Substitutions in a minibinder against UPF0102 protein GYA62_07950

The starting design is a 94-residue minibinder that lays an extended loop along a strand of its target and rests two helices on the neighbouring sheet. The target is the UPF0102 protein GYA62_07950 from Bacteroidota, or possibly one domain of it. All structures and binding effects here are model predictions, so experiments might show something different.

Target sequence: MNNSSHLDLGKRGEQIAVSYLVEKEYEIVETRWKHKHKEIDIIAKKNRTLVVVEVKTRSDNKYTQPEDAVDIKKQRFLTEAIEAFIQNYVDFDEIRFDIIAILLKQNEYTIYHIENAFEPV

Starting binder: MRRRRRRRRRIRFAGERFREDKVEQVVRFLSDIPEDDRQEALDLLQIFARYFNEEELEELRARLKKKFPPEFIEDMLEYIDELLEELEEEEEEQ

In the binder's loop, R12 and A14 form backbone hydrogen bonds with target I95, while I11 and F13 pack on either side of it in sequence and in the surrounding patch, reaching target E83, F97 and P120. From helix 1, K22 and Q25 hydrogen-bond to the backbone of target A117 and E115, and F29 covers target Y112 to I114. Helix 2 and the loop after it set L44, I47, F48 and Y51 against a largely hydrophobic surface that includes target I99, A101, Y112 and F118. This design is the first running best, and each mutant is built on, and compared with, the running best at the time.

With R19Y/F52M/E86Q introduced, the predicted verdict for binding is improvement. In the binder's loop, R19 has no steady contact, whereas Y19 packs on target R96 and N116, taking over as the neighbouring F18 leaves that patch. An aromatic ring plausibly suits target R96 better than another positive charge does. Position 52 stays off the target, and Q86 in helix 4 only grazes target A69 and V70. Y19 is the likeliest contributor, though it is not tested alone. All three substitutions carry forward.

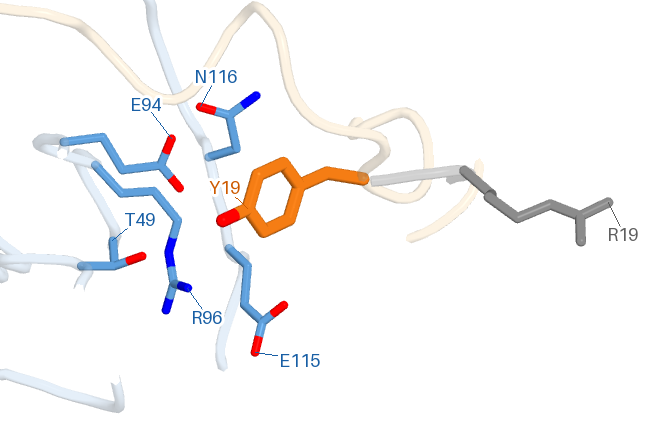
R19Y near target E94, R96, E115 and N116, with the old side chain gray, the new one orange and target residues blue. Each close-up shows one of several predicted models, with close polar atoms joined by dashes; the text goes by what most predictions agree on, which may be fewer bonds.

Mutant R17Y/Q25L gives a large loss of predicted affinity. Y17 gives up the arginine's salt bridge to target E94 and finds nothing in exchange. L25 still packs on target I114, but it has no amide to hydrogen-bond with the backbone of target E115. The pose shifts too, and either lost polar contact could be responsible. The running best stays.

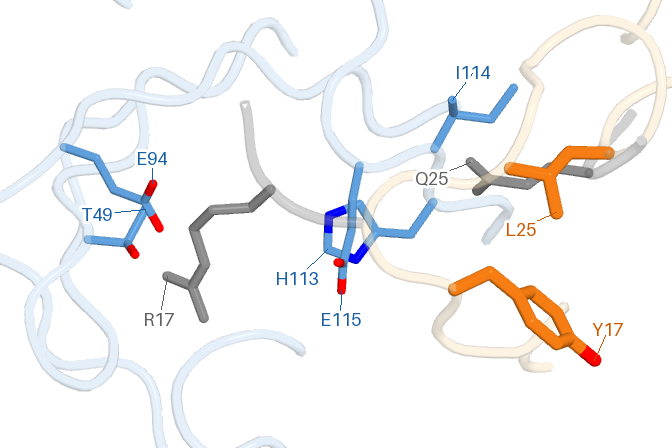
Q25L and R17Y with target E94, H113, I114 and E115.

Bearing R8S/R9G, the binder is expected to bind with about unchanged strength. Position 8 has no steady contact either way. R9 packs on target F92 and hydrogen-bonds to the backbone of target V90 and F92, and glycine drops all of this, so these peripheral contacts seem dispensable. Neither substitution is kept.

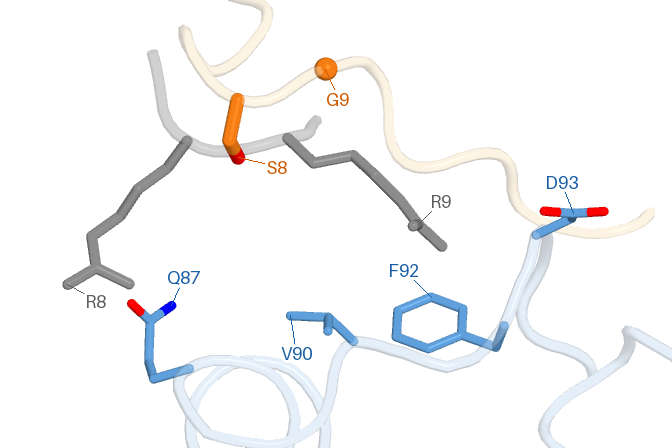
R8S and R9G beside target Q87, V90, F92 and D93.

Predicted binding under F13W/G15T/R17E is roughly preserved. The larger W13 keeps the phenylalanine's contacts with target I95, F97 and P120 and also reaches T79, I82 and E83 on a target helix. Position 15 still only brushes target N116. E17 loses the salt bridge to target E94, which gains a hydrogen bond from binder Y19. That bridge looks replaceable, which shifts suspicion for the earlier large loss toward Q25L. The running best is unchanged.

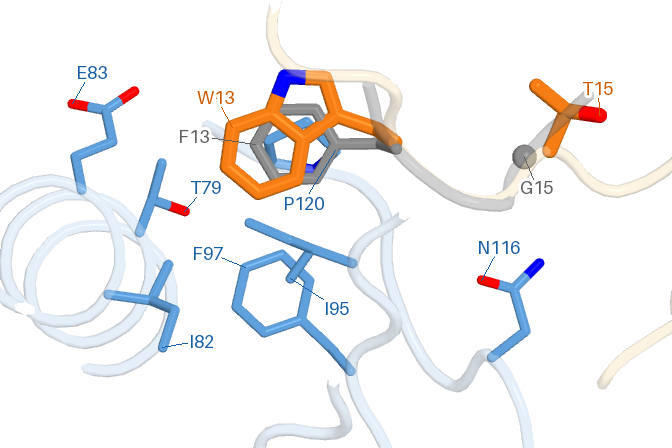
F13W and G15T among target T79, I82, E83, I95, F97, N116 and P120.

If R9G/F13Y is introduced, the forecast is essentially no change in binding. G9 again sheds the contacts around target F92. Y13 packs as phenylalanine does, and its hydroxyl adds a hydrogen bond to target E83. The site appears to accept different aromatic rings, but the extra bond brings no net benefit in this pairing, and the mutant is set aside.

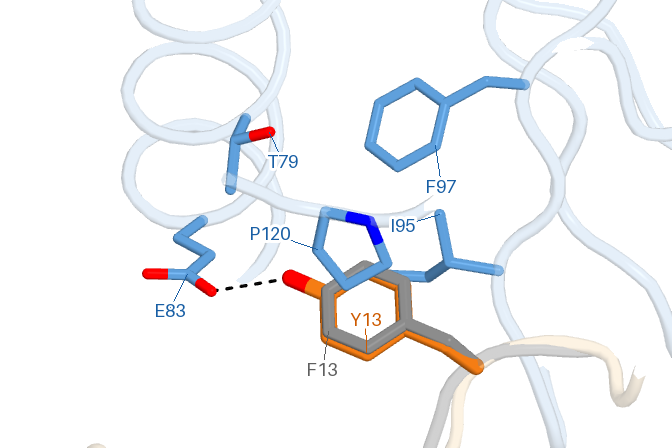
F13Y with target T79, E83, I95, F97 and P120.

For R12K/A14F/K22E, predicted affinity falls sharply. No reliable pose emerges, so only the old contacts can guide us. R12 and A14 pair with the backbone of target I95, and A14 sits against target R96, where a phenyl ring may be too bulky. Glutamate also cannot replace lysine as a hydrogen-bond donor to the backbone of target A117. The causes cannot be separated, and nothing is kept.

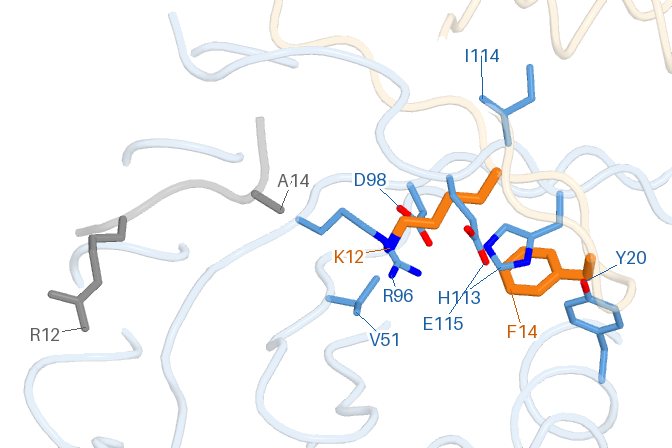
A14F and R12K overlaid on the earlier design's pose, near target R96, D98, H113, I114 and E115.

Carrying Q25N/R50I/Y51R, the binder is predicted to bind far less strongly. Its placement is too uncertain to read new contacts from. In the running best, Q25 reaches the backbone of target E115, R50 hydrogen-bonds to the backbone of target D68 and A69, and Y51 packs on target residues including K56, I99 and F118. Asparagine may be too short, isoleucine has no side-chain donor, and arginine would bring charge to a partly hydrophobic site. The running best stands.

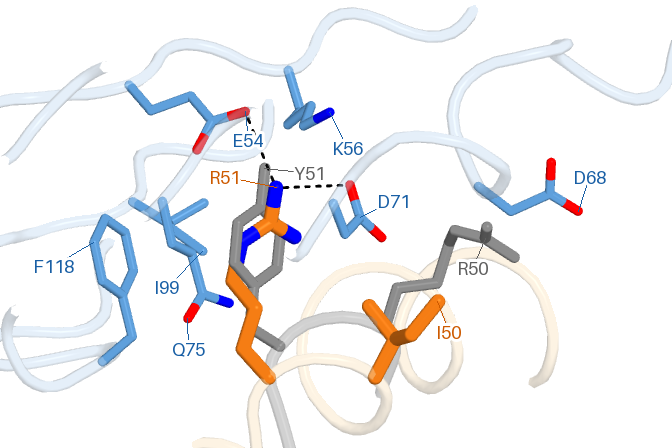
Y51R and R50I with target E54, K56, D68, D71, Q75, I99 and F118.

Binding under F13Y/F29I is predicted to improve. Y13 again hydrogen-bonds to target E83. In helix 1, the smaller I29 keeps target Y112 and I114 but lets go of H113, while binder L44 replaces D43 in packing on target L103. Since F13Y made no net difference alongside R9G, I29 or the combination may be what helps, perhaps by letting the helices settle more snugly on the sheet. Both substitutions join the running best.

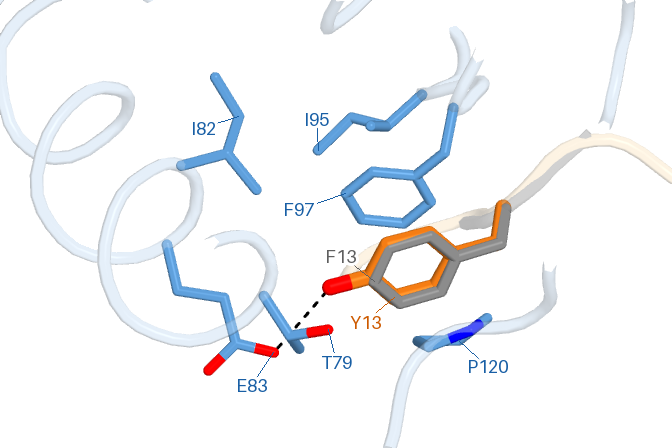
F13Y among target T79, I82, E83, I95, F97 and P120.

Introducing Q25M/Q86R brings a predicted verdict of severe impairment. M25 packs on target I114 but, like leucine, loses the hydrogen bond to the backbone of target E115. Q86 has by now acquired a hydrogen bond to the backbone of target A69, and R86 keeps only the packing there. Both glutamines may matter for their amides, and both stay in the running best.

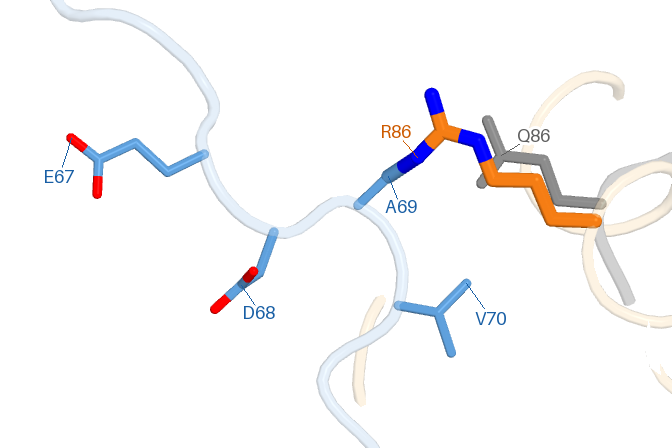
Q86R beside target E67, D68, A69 and V70.

Mutant Q25F/Q39H/E82W comes out with much lower predicted affinity. It does add packing: F25 covers target H113 and I114, H39 in helix 2 meets target Y63, and W82 in helix 4 lies on target P66, D68 and A69. However, the hydrogen bond to target E115 is gone again, and binder I29 loses target I114 while K22 loses its packing on target A117. Extra hydrophobic surface apparently cannot make up for a disturbed helix 1. The mutant is dropped.

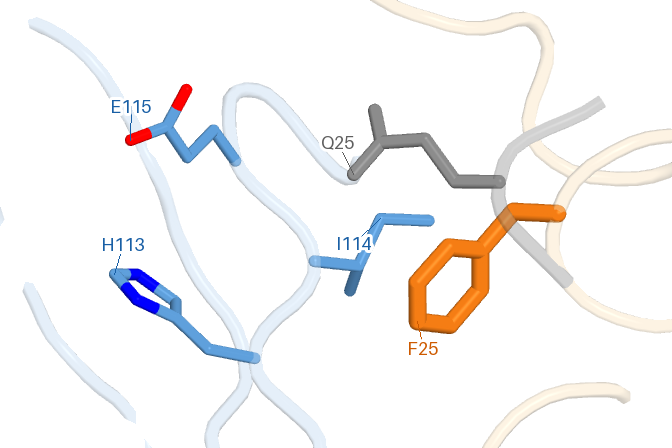
Q25F against target H113, I114 and E115.

With L44M/R50Y, the binder is expected to hold the target much more weakly. In the running best, R50 now forms salt bridges with target E67 and D71 and a backbone hydrogen bond with D71, despite lying near the positive target K56. Y50 merely packs on target D68. M44 keeps target Y112 but loses L103, and binder Y51 slips off target Q75 and F118. Removing a positive charge from this acidic target loop is a plausible cause, though M44 may contribute. Neither is kept.

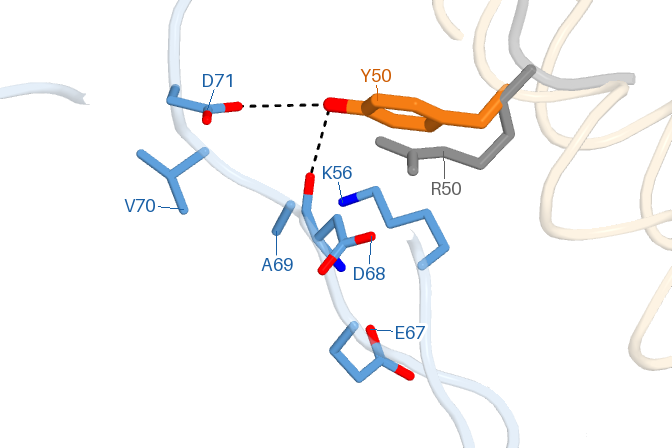
R50Y with target K56 and the loop from E67 to D71.

Modelled binding under Y51N/L83K is heavily impaired. Y51 packs on target Q75, I99 and F118, which the small, polar asparagine hardly reaches. In helix 4, L83 rests on target A69, whereas lysine makes no steady contact. Binder R50 also loses its backbone bond to target D71, and binder L87 leaves target V70. Both sites seem to want hydrophobic bulk, and the running best remains.

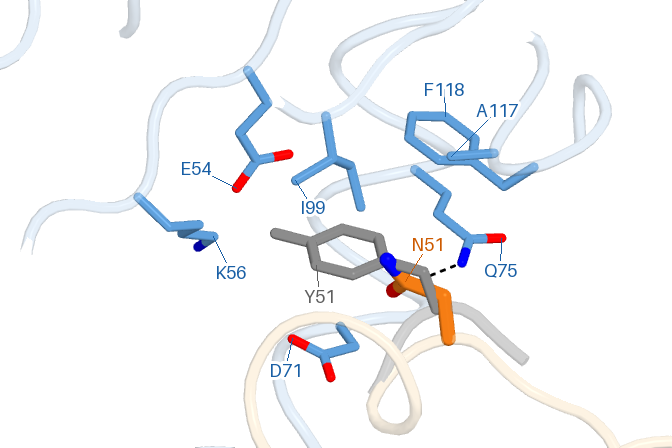
Y51N among target K56, D71, Q75, I99 and F118.

If I11H/R50Y/Q86H goes in, the prediction is impaired binding. H11 keeps target I86 and I95 and trades E83 for F92. Y50 packs along target A69 to D71 without the salt bridges, and H86 packs on target E67 and V70 without the hydrogen bond to A69. New contacts around target N61, Y63 and T64 may explain why the drop is smaller than with L44M/R50Y. The substitutions are not retained.

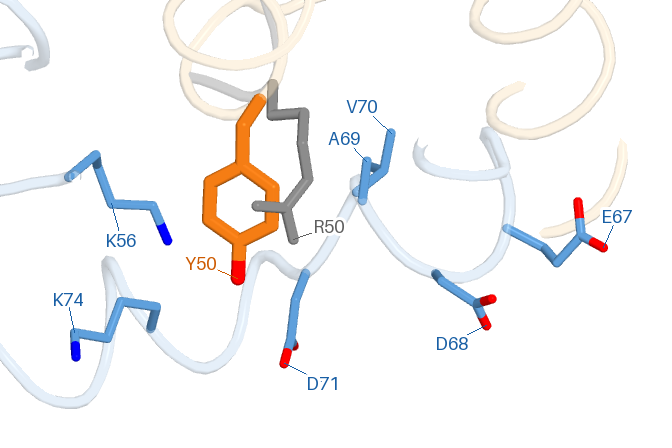
R50Y near target K56, E67, D68, A69, V70, D71 and K74.

The R50Y/M52W mutant shows a steep loss in computed affinity. Y50 lands on target P66 and A69, again without salt bridges, and W52 makes no steady contact where methionine grazed target V70. Binder I47, Y51 and L87 lose target R58, F118 and V70, respectively. Tyrosine settles differently in each R50Y mutant, which suggests that arginine helps fix this region in place. The running best keeps R50 and M52.

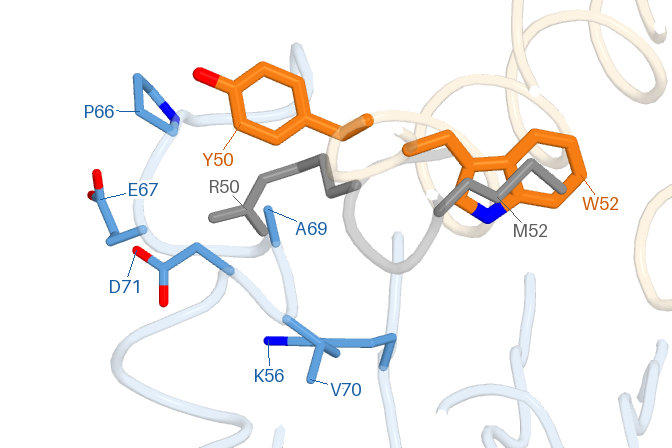
R50Y and M52W with target K56, P66, E67, A69, V70 and D71.

Bearing K22R/V26I, the binder has about the same predicted strength. R22 retains lysine's packing and hydrogen bond at target A117 and adds a bond to the backbone of target N116. I26, like valine, only brushes target I114. These conservative changes seem to do the same jobs as the originals, and they are not carried forward.

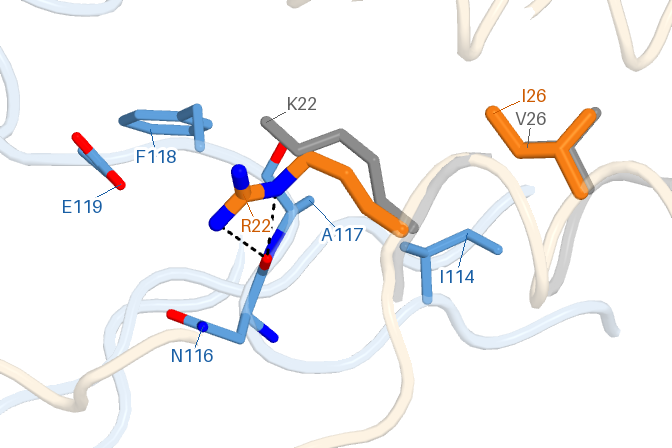
K22R and V26I near target I114, N116, A117, F118 and E119.

Under R9H/A14G/Q46G, binding is predicted to suffer. H9 loses the contacts with target F92, though glycine there was tolerated. G14 keeps the backbone bond to target I95 but has no methyl to pack on target R96. Q46 has no steady contact to lose, but glycine tends to destabilize a helix. The two glycines are therefore the likelier causes, and the running best holds.

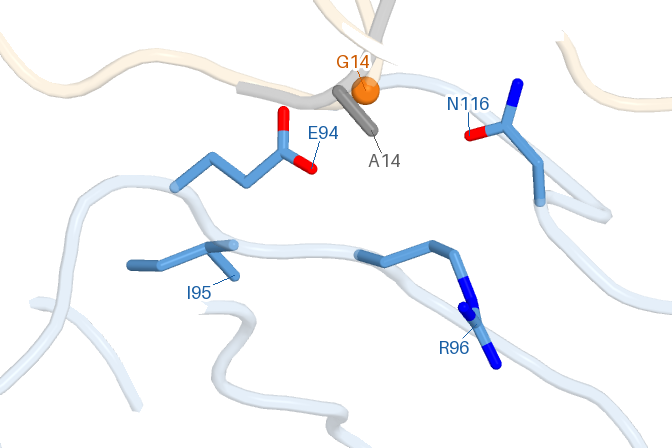
A14G beside target E94, I95, R96 and N116.

When R9G/E40V is introduced, the predicted result is better binding. G9 gives up target F92 as before. In helix 2, E40 packs on target L103 and hydrogen-bonds to target Y112, while V40 only grazes target L103 and K105. Elsewhere, binder Y79 and L83 gain packing on target E67 and D68. R9G was neutral in earlier pairings, which points toward V40, but the local contacts do not explain the gain. Removing a charge beside a hydrophobic patch is one possibility. Both substitutions enter the running best.

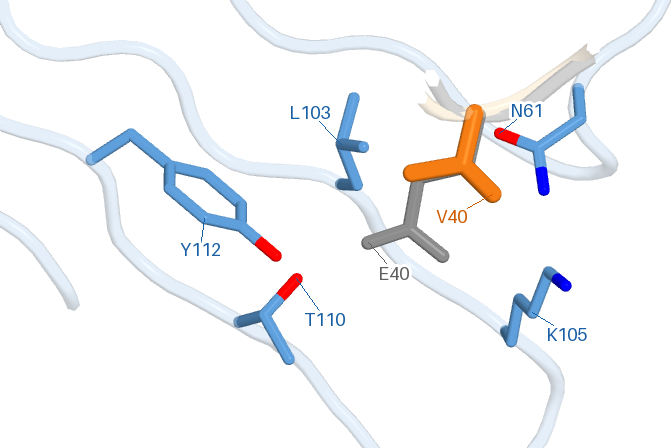
E40V with target N61, L103, K105, T110 and Y112.

Mutant I11M/K22P lowers predicted affinity. I11 packs on target E83 and I86, while the more flexible methionine finds no steady contact. P22 still touches target A117 but cannot donate the hydrogen bond that lysine and arginine both supply. The recently gained contacts of binder Y79 and L83 also disappear. Either substitution could be responsible, and neither is kept.

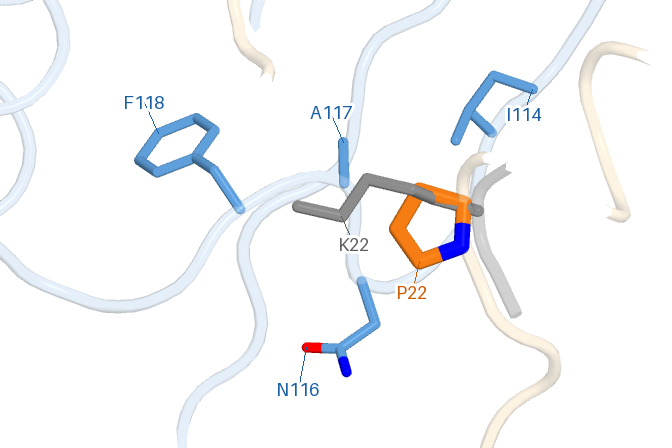
K22P near target I114, N116, A117 and F118.

The overall best is the starting design with R9G/F13Y/R19Y/F29I/E40V/F52M/E86Q. It is predicted to bind far better than the start, and its interface is modelled with confidence.

Final binder: MRRRRRRRGRIRYAGERFYEDKVEQVVRILSDIPEDDRQVALDLLQIFARYMNEEELEELRARLKKKFPPEFIEDMLEYIDELLEQLEEEEEEQ

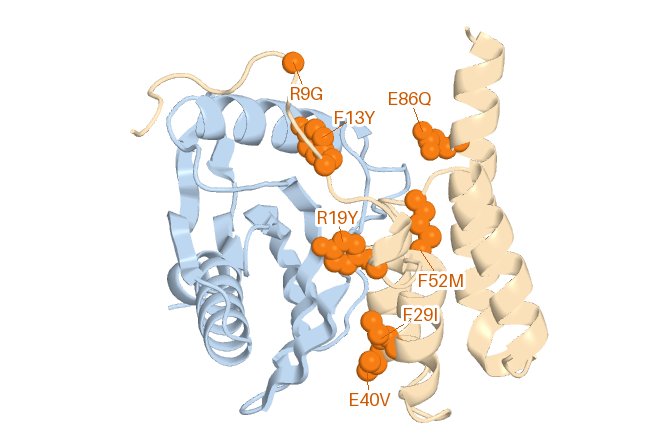
The whole final complex, with the target pale blue, the binder pale orange and side chains that differ from the start shown as orange spheres.

For this target, the predictions favor a binder loop that pairs with the backbone of target I95 through positions 12 and 14, with isoleucine at 11, an aromatic ring at 13 and a small alanine at 14. Tyrosine at 19 suits target R96 and N116. Helix 1 does best with hydrogen-bond donors for the target backbone: lysine or arginine at 22, and glutamine at 25, whose replacement always came with a large predicted loss. Binder I29, L44, I47, F48 and Y51 supply the hydrophobic cover for the sheet and target F118, with valine favored at 40. The target loop from E67 to D71 is best met by arginine at 50, supported by L83 and Q86.

The predictions argue against trading these polar contacts for hydrophobic bulk, shrinking or charging position 51, and putting either a large ring or glycine at 14. Binder positions 8, 9 and 15 look more forgiving. Since every mutant combines substitutions, these preferences are inferences, best supported where a pattern recurs, as at positions 25 and 50.